# Shaping a minibinder for a nucleotidyltransferase

Our target is a nucleotidyltransferase: MTEERLLQRFKDFENALMRLKEALAIEVTNEIIIDGVIQRFEFTFELAWKIMKDYLAYEGIEVNSPRSAIKAAYSAGLIQDGEMWIDMLMDRNRTTHIYNSKMALEIYENIKRRYVSCFEELSEKIRVNIENIKE

Our starting binder is: QSYLDRLLAFMRSVREDFEKFVLKDDDDDDDDDDDDDLELLEGAIIHHAEFNETFEMLERERRAQ

Co-folded model of the target and the binder:
Amino acid sequence: MTEERLLQRFKDFENALMRLKEALAIEVTNEIIIDGVIQRFEFTFELAWKIMKDYLAYEGIEVNSPRSAIKAAYSAGLIQDGEMWIDMLMDRNRTTHIYNSKMALEIYENIKRRYVSCFEELSEKIRVNIENIKE
Amino acid sequence: QSYLDRLLAFMRSVREDFEKFVLKDDDDDDDDDDDDDLELLEGAIIHHAEFNETFEMLERERRAQ
């Protein structure tokens, strides 16, 4: 894992998180707003677990799945609330099989109230750690 | 029509994000792909295809007005 790749993934992750937060600021006047938020959540989550993977690889720890990445990230102190991240993974898996508006709204509300904070905390932790690497 | 125009603009921005997401994932490293990740990525692609169908339907409605 090269430092250059870690920096690029981090930049992509920050951009995805910013775009997710922009979508969350839109008044929900149509179910398509919810659907767009959920898609941006899918993108942001993918980049989040990949940045965990890349950072852990830099530390000499190999992970090959979202769940193992979350567990190892918690053990390494990269994230504080491992249970919240596992809840997030469960909702991420549900986004491929949303059957009705109630389910979509539940996931949307969890993203808004619970998961954005998790992404923000990860982003700050990675930023600090990357700054220490660069000297 | 201002509402429909804004909704379509939002949908275009999500489509742009998806295109960046797919392109960057392909360009980064083949060694980073693992089996559990492929299942999540496949789901996101299916979800986006449904989103695109809705976008095209709304664009046709806009043009008909």

Every verdict on binding here is computed from predicted structures, and nothing is measured.

## Round 1

We begin by changing the binder's tyrosine 3 to histidine, aspartate 17 to tyrosine and aspartate 34 to asparagine. Predicted affinity falls sharply, so the starting design remains the current lead. The model cannot place this variant reliably. One suspect is the loss of binder Asp17, whose negative charge pairs with target Arg19 and Arg40.

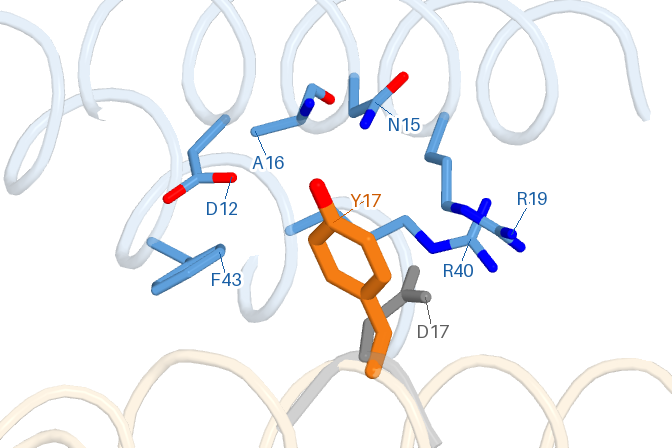
Aspartate 17 to tyrosine near target Arg19, Arg40 and Phe43, with the old side chain gray, the new one orange and target residues blue. These views use one predicted model apiece and draw its polar contacts as dashes; the text goes by what most predictions agree on, which may be fewer bonds.

## Round 2

Next come tyrosine 3 to phenylalanine, methionine 11 to histidine, aspartate 34 to glutamine and leucine 40 to phenylalanine. By the model, binding is far less likely. Binder Leu40 normally rests against target Arg92 and Asn93, where a rigid ring might fit poorly, but we have no trustworthy structure to check.

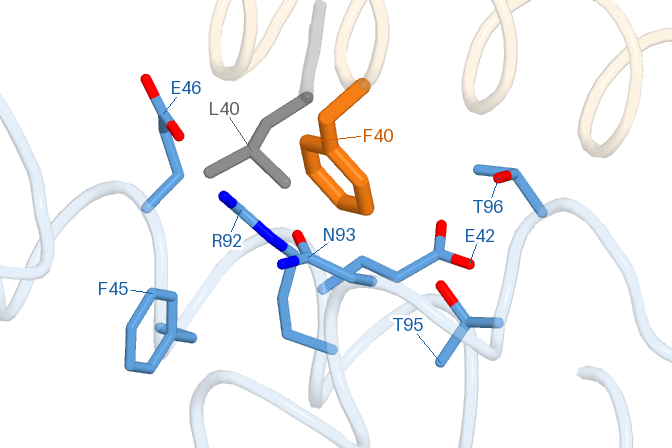
Leucine 40 to phenylalanine near target Arg92 and Asn93.

## Round 3

Now take aspartate 28 to tryptophan, aspartate 37 to tryptophan and phenylalanine 51 to histidine. Predicted affinity falls. Binder Trp37 does lie against target Trp49 and Lys50. However, position 28 loses its salt bridge to target Arg9, and the more polar ring at 51 leaves target Ile32 and Asp35, which may cost more.

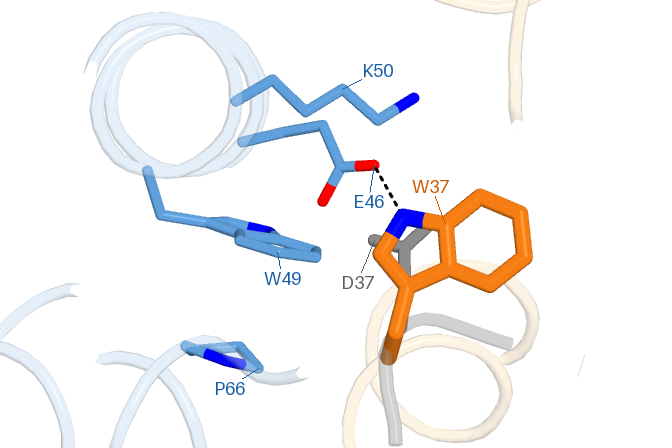
Aspartate 37 to tryptophan beside target Glu46, Trp49 and Lys50.

## Round 4

What about tyrosine 3 to glutamate, alanine 9 to valine and aspartate 34 to glycine? Predicted affinity holds about steady, and we keep the current lead. Position 3 gives up its hydrogen bonds to target Thr29, suggesting that the tyrosine is dispensable. Position 9 has no lasting contact either way.

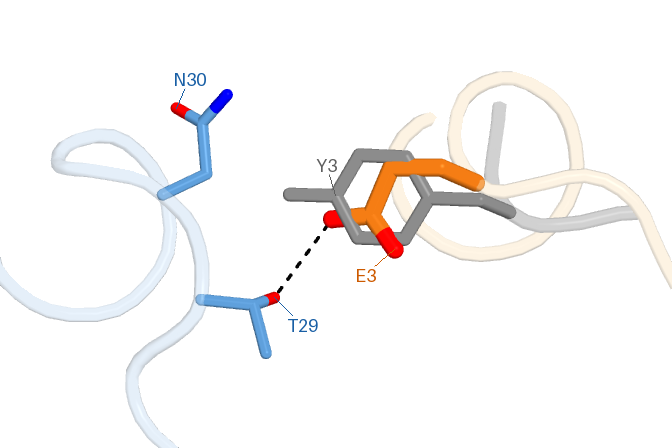
Tyrosine 3 to glutamate beside target Thr29 and Asn30.

## Round 5

We try phenylalanine 18 to arginine, phenylalanine 21 to aspartate and aspartate 34 to glutamate. The model finds binding much less likely and settles on no dependable arrangement. Both original rings cover target Phe43, and charged replacements probably suit that greasy surface badly.

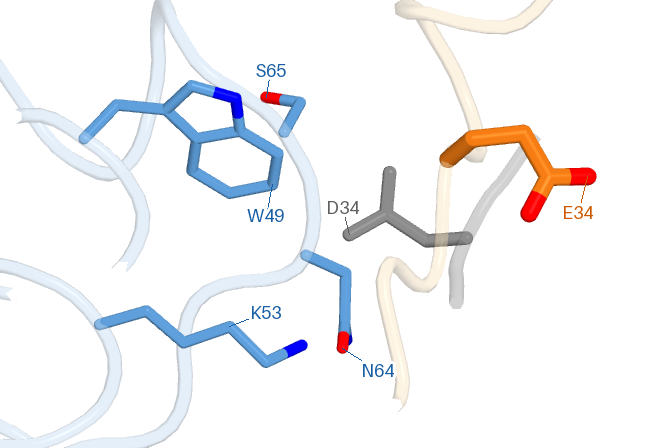
Aspartate 34 to glutamate, laid onto the earlier design's pose, near target Asn64 and Ser65.

## Round 6

Here we change lysine 24 to asparagine and aspartate 36 to leucine. Predicted affinity drops steeply. Binder Lys24 forms a salt bridge with target Asp12, whereas neither new side chain holds any contact. Losing that charge pair is a plausible cause, though the leucine may contribute.

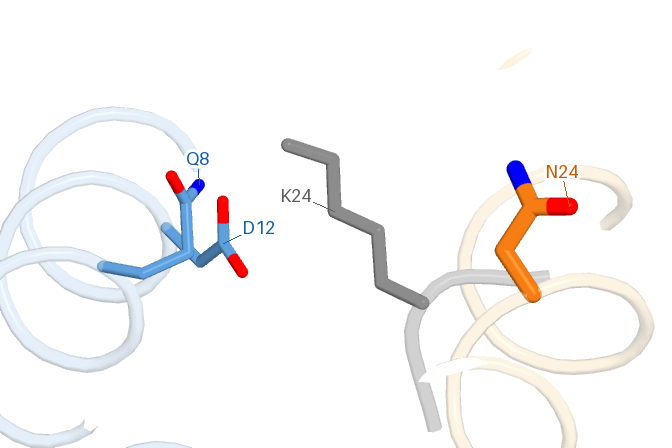
Lysine 24 to asparagine near target Gln8 and Asp12.

## Round 7

Consider tyrosine 3 to glutamate, aspartate 36 to glutamate and aspartate 37 to asparagine. Predicted affinity rises, and all three edits enter the current lead.

One extra carbon lets binder Glu36 reach target Pro66 and Leu89 and hydrogen-bond to the backbone of target Arg67. Meanwhile, binder Asn37 keeps the contact with target Trp49 while removing a negative charge beside target Glu46. Both the added reach and the eased repulsion could help.

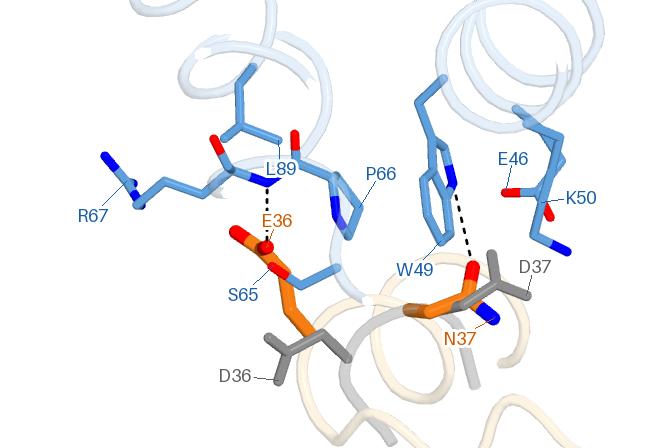
Aspartate 37 to asparagine and aspartate 36 to glutamate near target Glu46, Trp49, Pro66 and Arg67.

## Round 8

Now we have lysine 20 to arginine and aspartate 28 to serine. Predicted affinity hardly moves, so neither is kept. Binder Arg20 settles against target Asn15, while position 28 only grazes target Arg5, before and after. Both positions look peripheral.

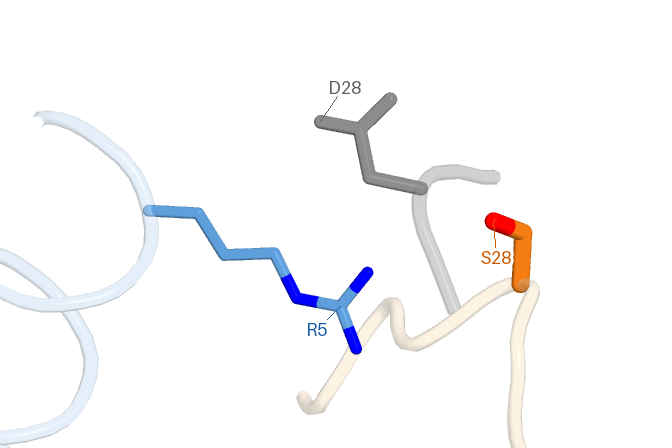
Aspartate 28 to serine near target Arg5, with the old binder laid onto the new pose.

## Round 9

Take serine 13 to tryptophan, aspartate 29 to tyrosine and glutamate 36 to phenylalanine. This variant is far less likely to bind, by the model. The rings at 13 and 36 find new surface to cover. But the salt bridge from 29 to target Arg5 disappears, as does the hydrogen bond from 36 to target Arg67. Extra packing apparently cannot replace those polar links.

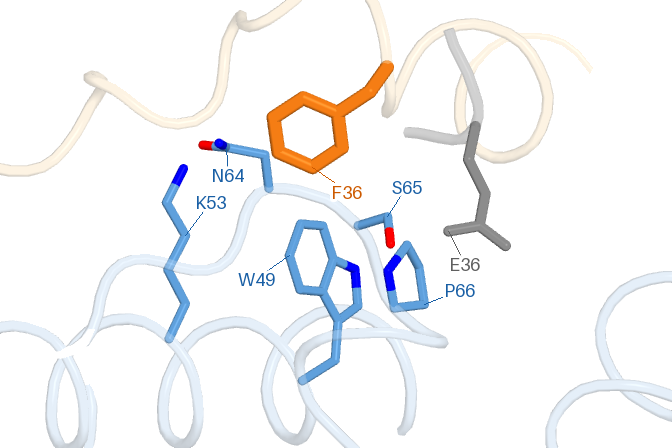
Glutamate 36 to phenylalanine near target Trp49 and Pro66, with the old binder laid onto the new pose.

## Round 10

We change leucine 7 to phenylalanine, glutamate 36 to glutamine and phenylalanine 51 to leucine. Predicted affinity falls a long way. Binder Leu7 normally nestles against target Asn30, Ile32 and Ile33, so crowding is possible, but the modelled complex is too uncertain to tell us.

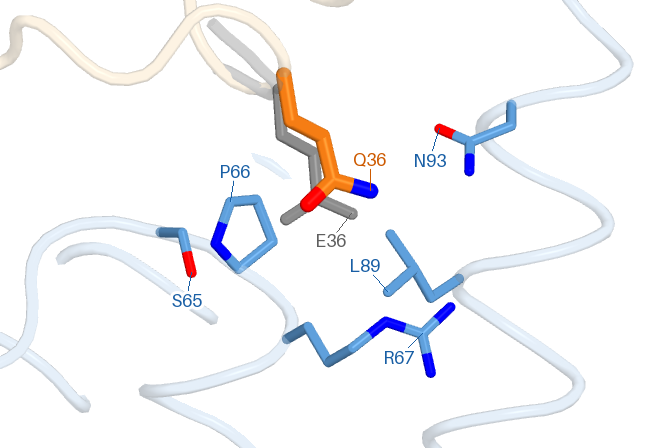
Glutamate 36 to glutamine near target Pro66, Arg67 and Leu89.

## Round 11

How about serine 13 to glutamate and histidine 47 to asparagine? Modelled binding is about the same, and the current lead stays. Binder Glu13 gains a salt bridge to target Arg40 but approaches the like charge of target Glu22. Binder Asn47 loses the ring's packing yet still hydrogen-bonds to target Glu42. Gains and losses may cancel.

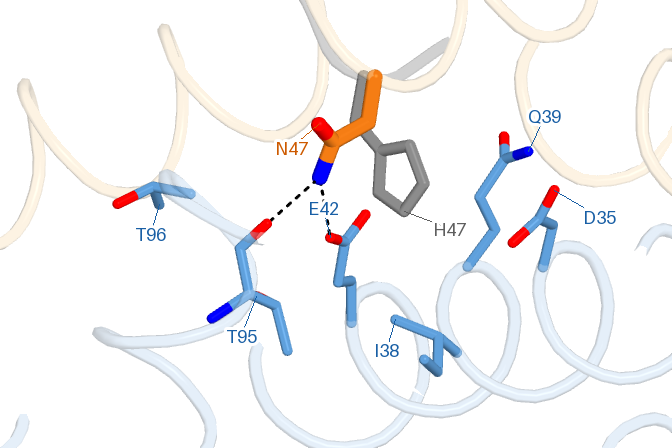
Histidine 47 to asparagine near target Asp35, Glu42 and Thr95.

## Round 12

Next are methionine 11 to valine, phenylalanine 21 to tryptophan and histidine 48 to methionine. We see a large fall in predicted affinity. Binder Val11 still touches target Ile32, but the bigger ring at 21 loses target Phe43, and position 48 loses its hydrogen bond to target Gln39. Either loss could matter.

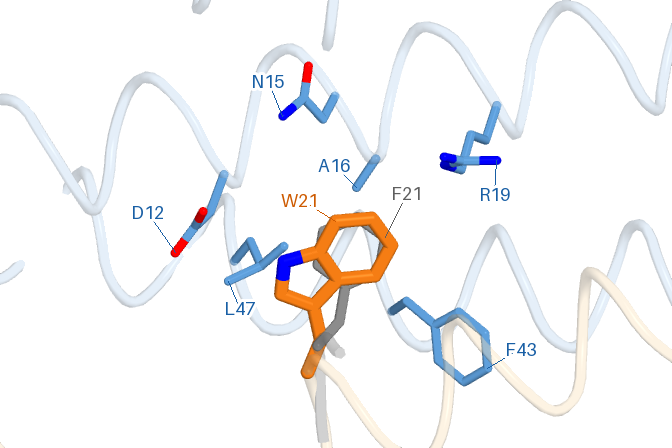
Phenylalanine 21 to tryptophan among target Ala16, Phe43 and Leu47.

## Round 13

We pair leucine 40 to aspartate with histidine 47 to tyrosine. Binding becomes much less likely, by the model. Binder Asp40 trades packing and a backbone hydrogen bond for a salt bridge with target Arg92, and binder Tyr47 lacks the hydrogen bond to target Glu42. The new charge pair seems poor compensation.

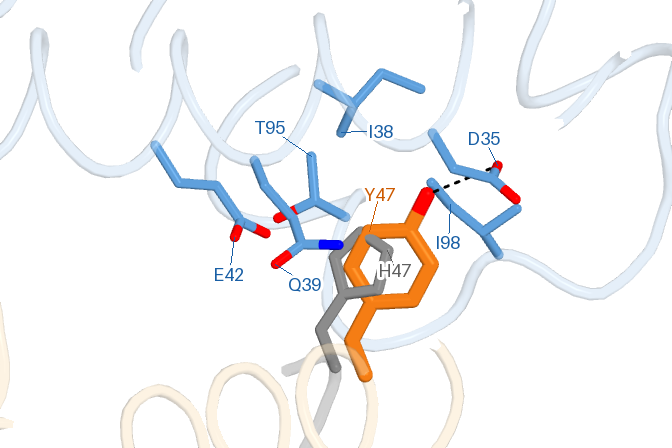
Histidine 47 to tyrosine near target Asp35, Glu42 and Ile98.

## Round 14

Now come methionine 11 to tryptophan, valine 14 to isoleucine and aspartate 29 to tryptophan. Predicted affinity falls heavily. Binder Ile14 broadens its contacts, but position 11 leaves target Ile32, and 29 again loses its salt bridge to target Arg5. The tryptophans look the likelier culprits.

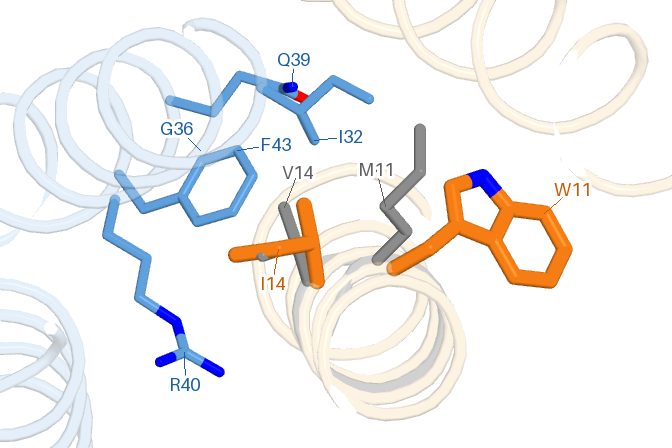
Valine 14 to isoleucine and methionine 11 to tryptophan near target Ile32, Gly36 and Gln39.

## Round 15

Consider lysine 20 to arginine, lysine 24 to proline and aspartate 34 to glycine. The model rates binding less likely. The arginine and glycine have each appeared in neutral rounds, so suspicion falls on the proline, which removes the salt bridge to target Asp12 and may disturb the binder's first helix.

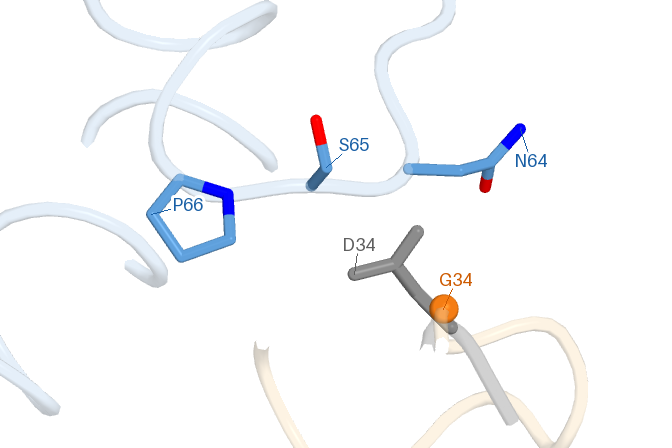
Aspartate 34 to glycine beside target Asn64 and Ser65.

## Round 16

We try valine 14 to isoleucine with glutamate 39 to arginine. Predicted affinity rises, making this the current lead. Where valine touches only target Gln39, the larger isoleucine also reaches target Gly36 and Arg40, plausibly filling the space a glycine leaves on a helix. Binder Arg39 only brushes target Asn93 and Thr96, though its reversed charge could contribute.

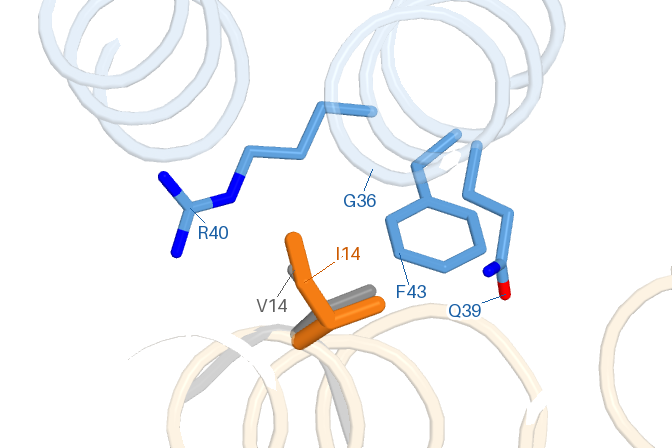
Valine 14 to isoleucine near target Gly36, Gln39 and Arg40.

## Round 17

Here the edits are aspartate 25 to tyrosine, aspartate 28 to glutamate, asparagine 37 to alanine and alanine 44 to isoleucine. The design is more likely to bind, by the model, and all four are kept.

At position 44, in the binder's second helix, alanine scarcely reaches the target, while isoleucine meets target Glu42, Phe43, Glu46 and Arg92. Binder Tyr25 exchanges a salt bridge for packing against target Arg9, Asp12 and Leu47, plus a hydrogen bond to that aspartate. Binder Ala37 still touches target Trp49. Fuller packing probably explains the gain, though we cannot credit a single edit.

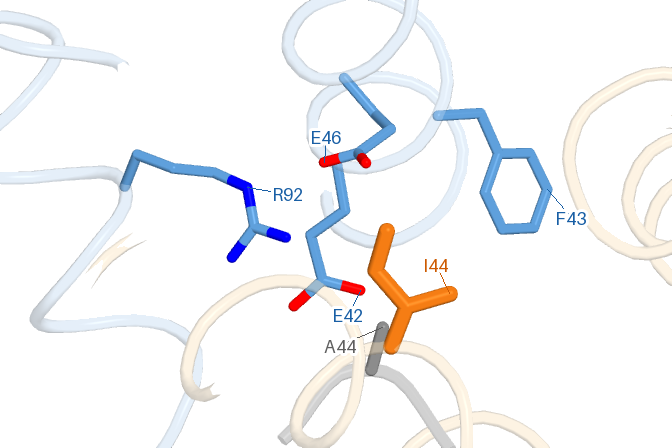
Alanine 44 to isoleucine among target Glu42, Phe43, Glu46 and Arg92.

## What this target wants

Our best design combines the edits of rounds 7, 16 and 17. Its interface is confidently modelled, and its predicted affinity is far above that of the start.

Here is its sequence: QSELDRLLAFMRSIREDFEKFVLKYDDEDDDDDDDEALRLLEGIIIHHAEFNETFEMLERERRAQ

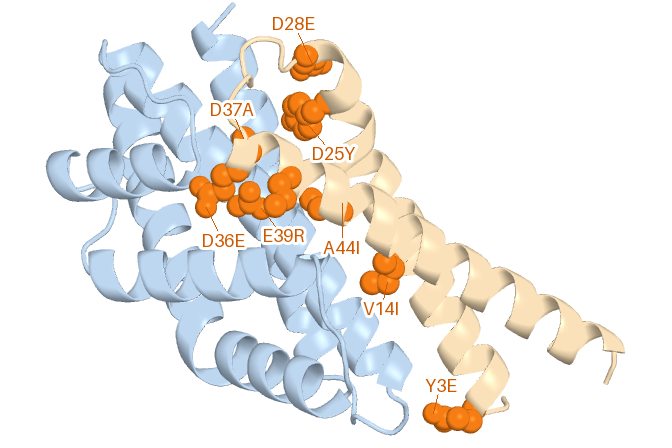
The whole final complex, with the target pale blue, the binder pale orange and side chains that differ from the start as orange spheres.

Because the edits come in groups, our lessons are inferences. The predictions favor a snug hydrophobic core: binder Ile14, Phe18, Phe21 and Ile44 around target Phe43, binder Tyr25 against target Leu47, and binder Leu7, Phe10 and Met11 over target Ile32. Binder Leu40 extends the packing to target Arg92.

Around that core, they favor matched polar partners: acids at binder positions 17 and 29 for the target's arginines, lysine at 24 for target Asp12, and glutamate at 36 to reach the backbone of target Arg67. Binder position 37 seems to prefer a small neutral side chain, while 47 and 48 suit hydrogen-bonding partners for target Glu42 and Gln39.

The predictions argue against putting charges in the core, proline in the first helix, or bulky rings at binder positions 11, 13, 29 and 36. Added size looks most useful where it fills a gap and leaves the main polar links intact.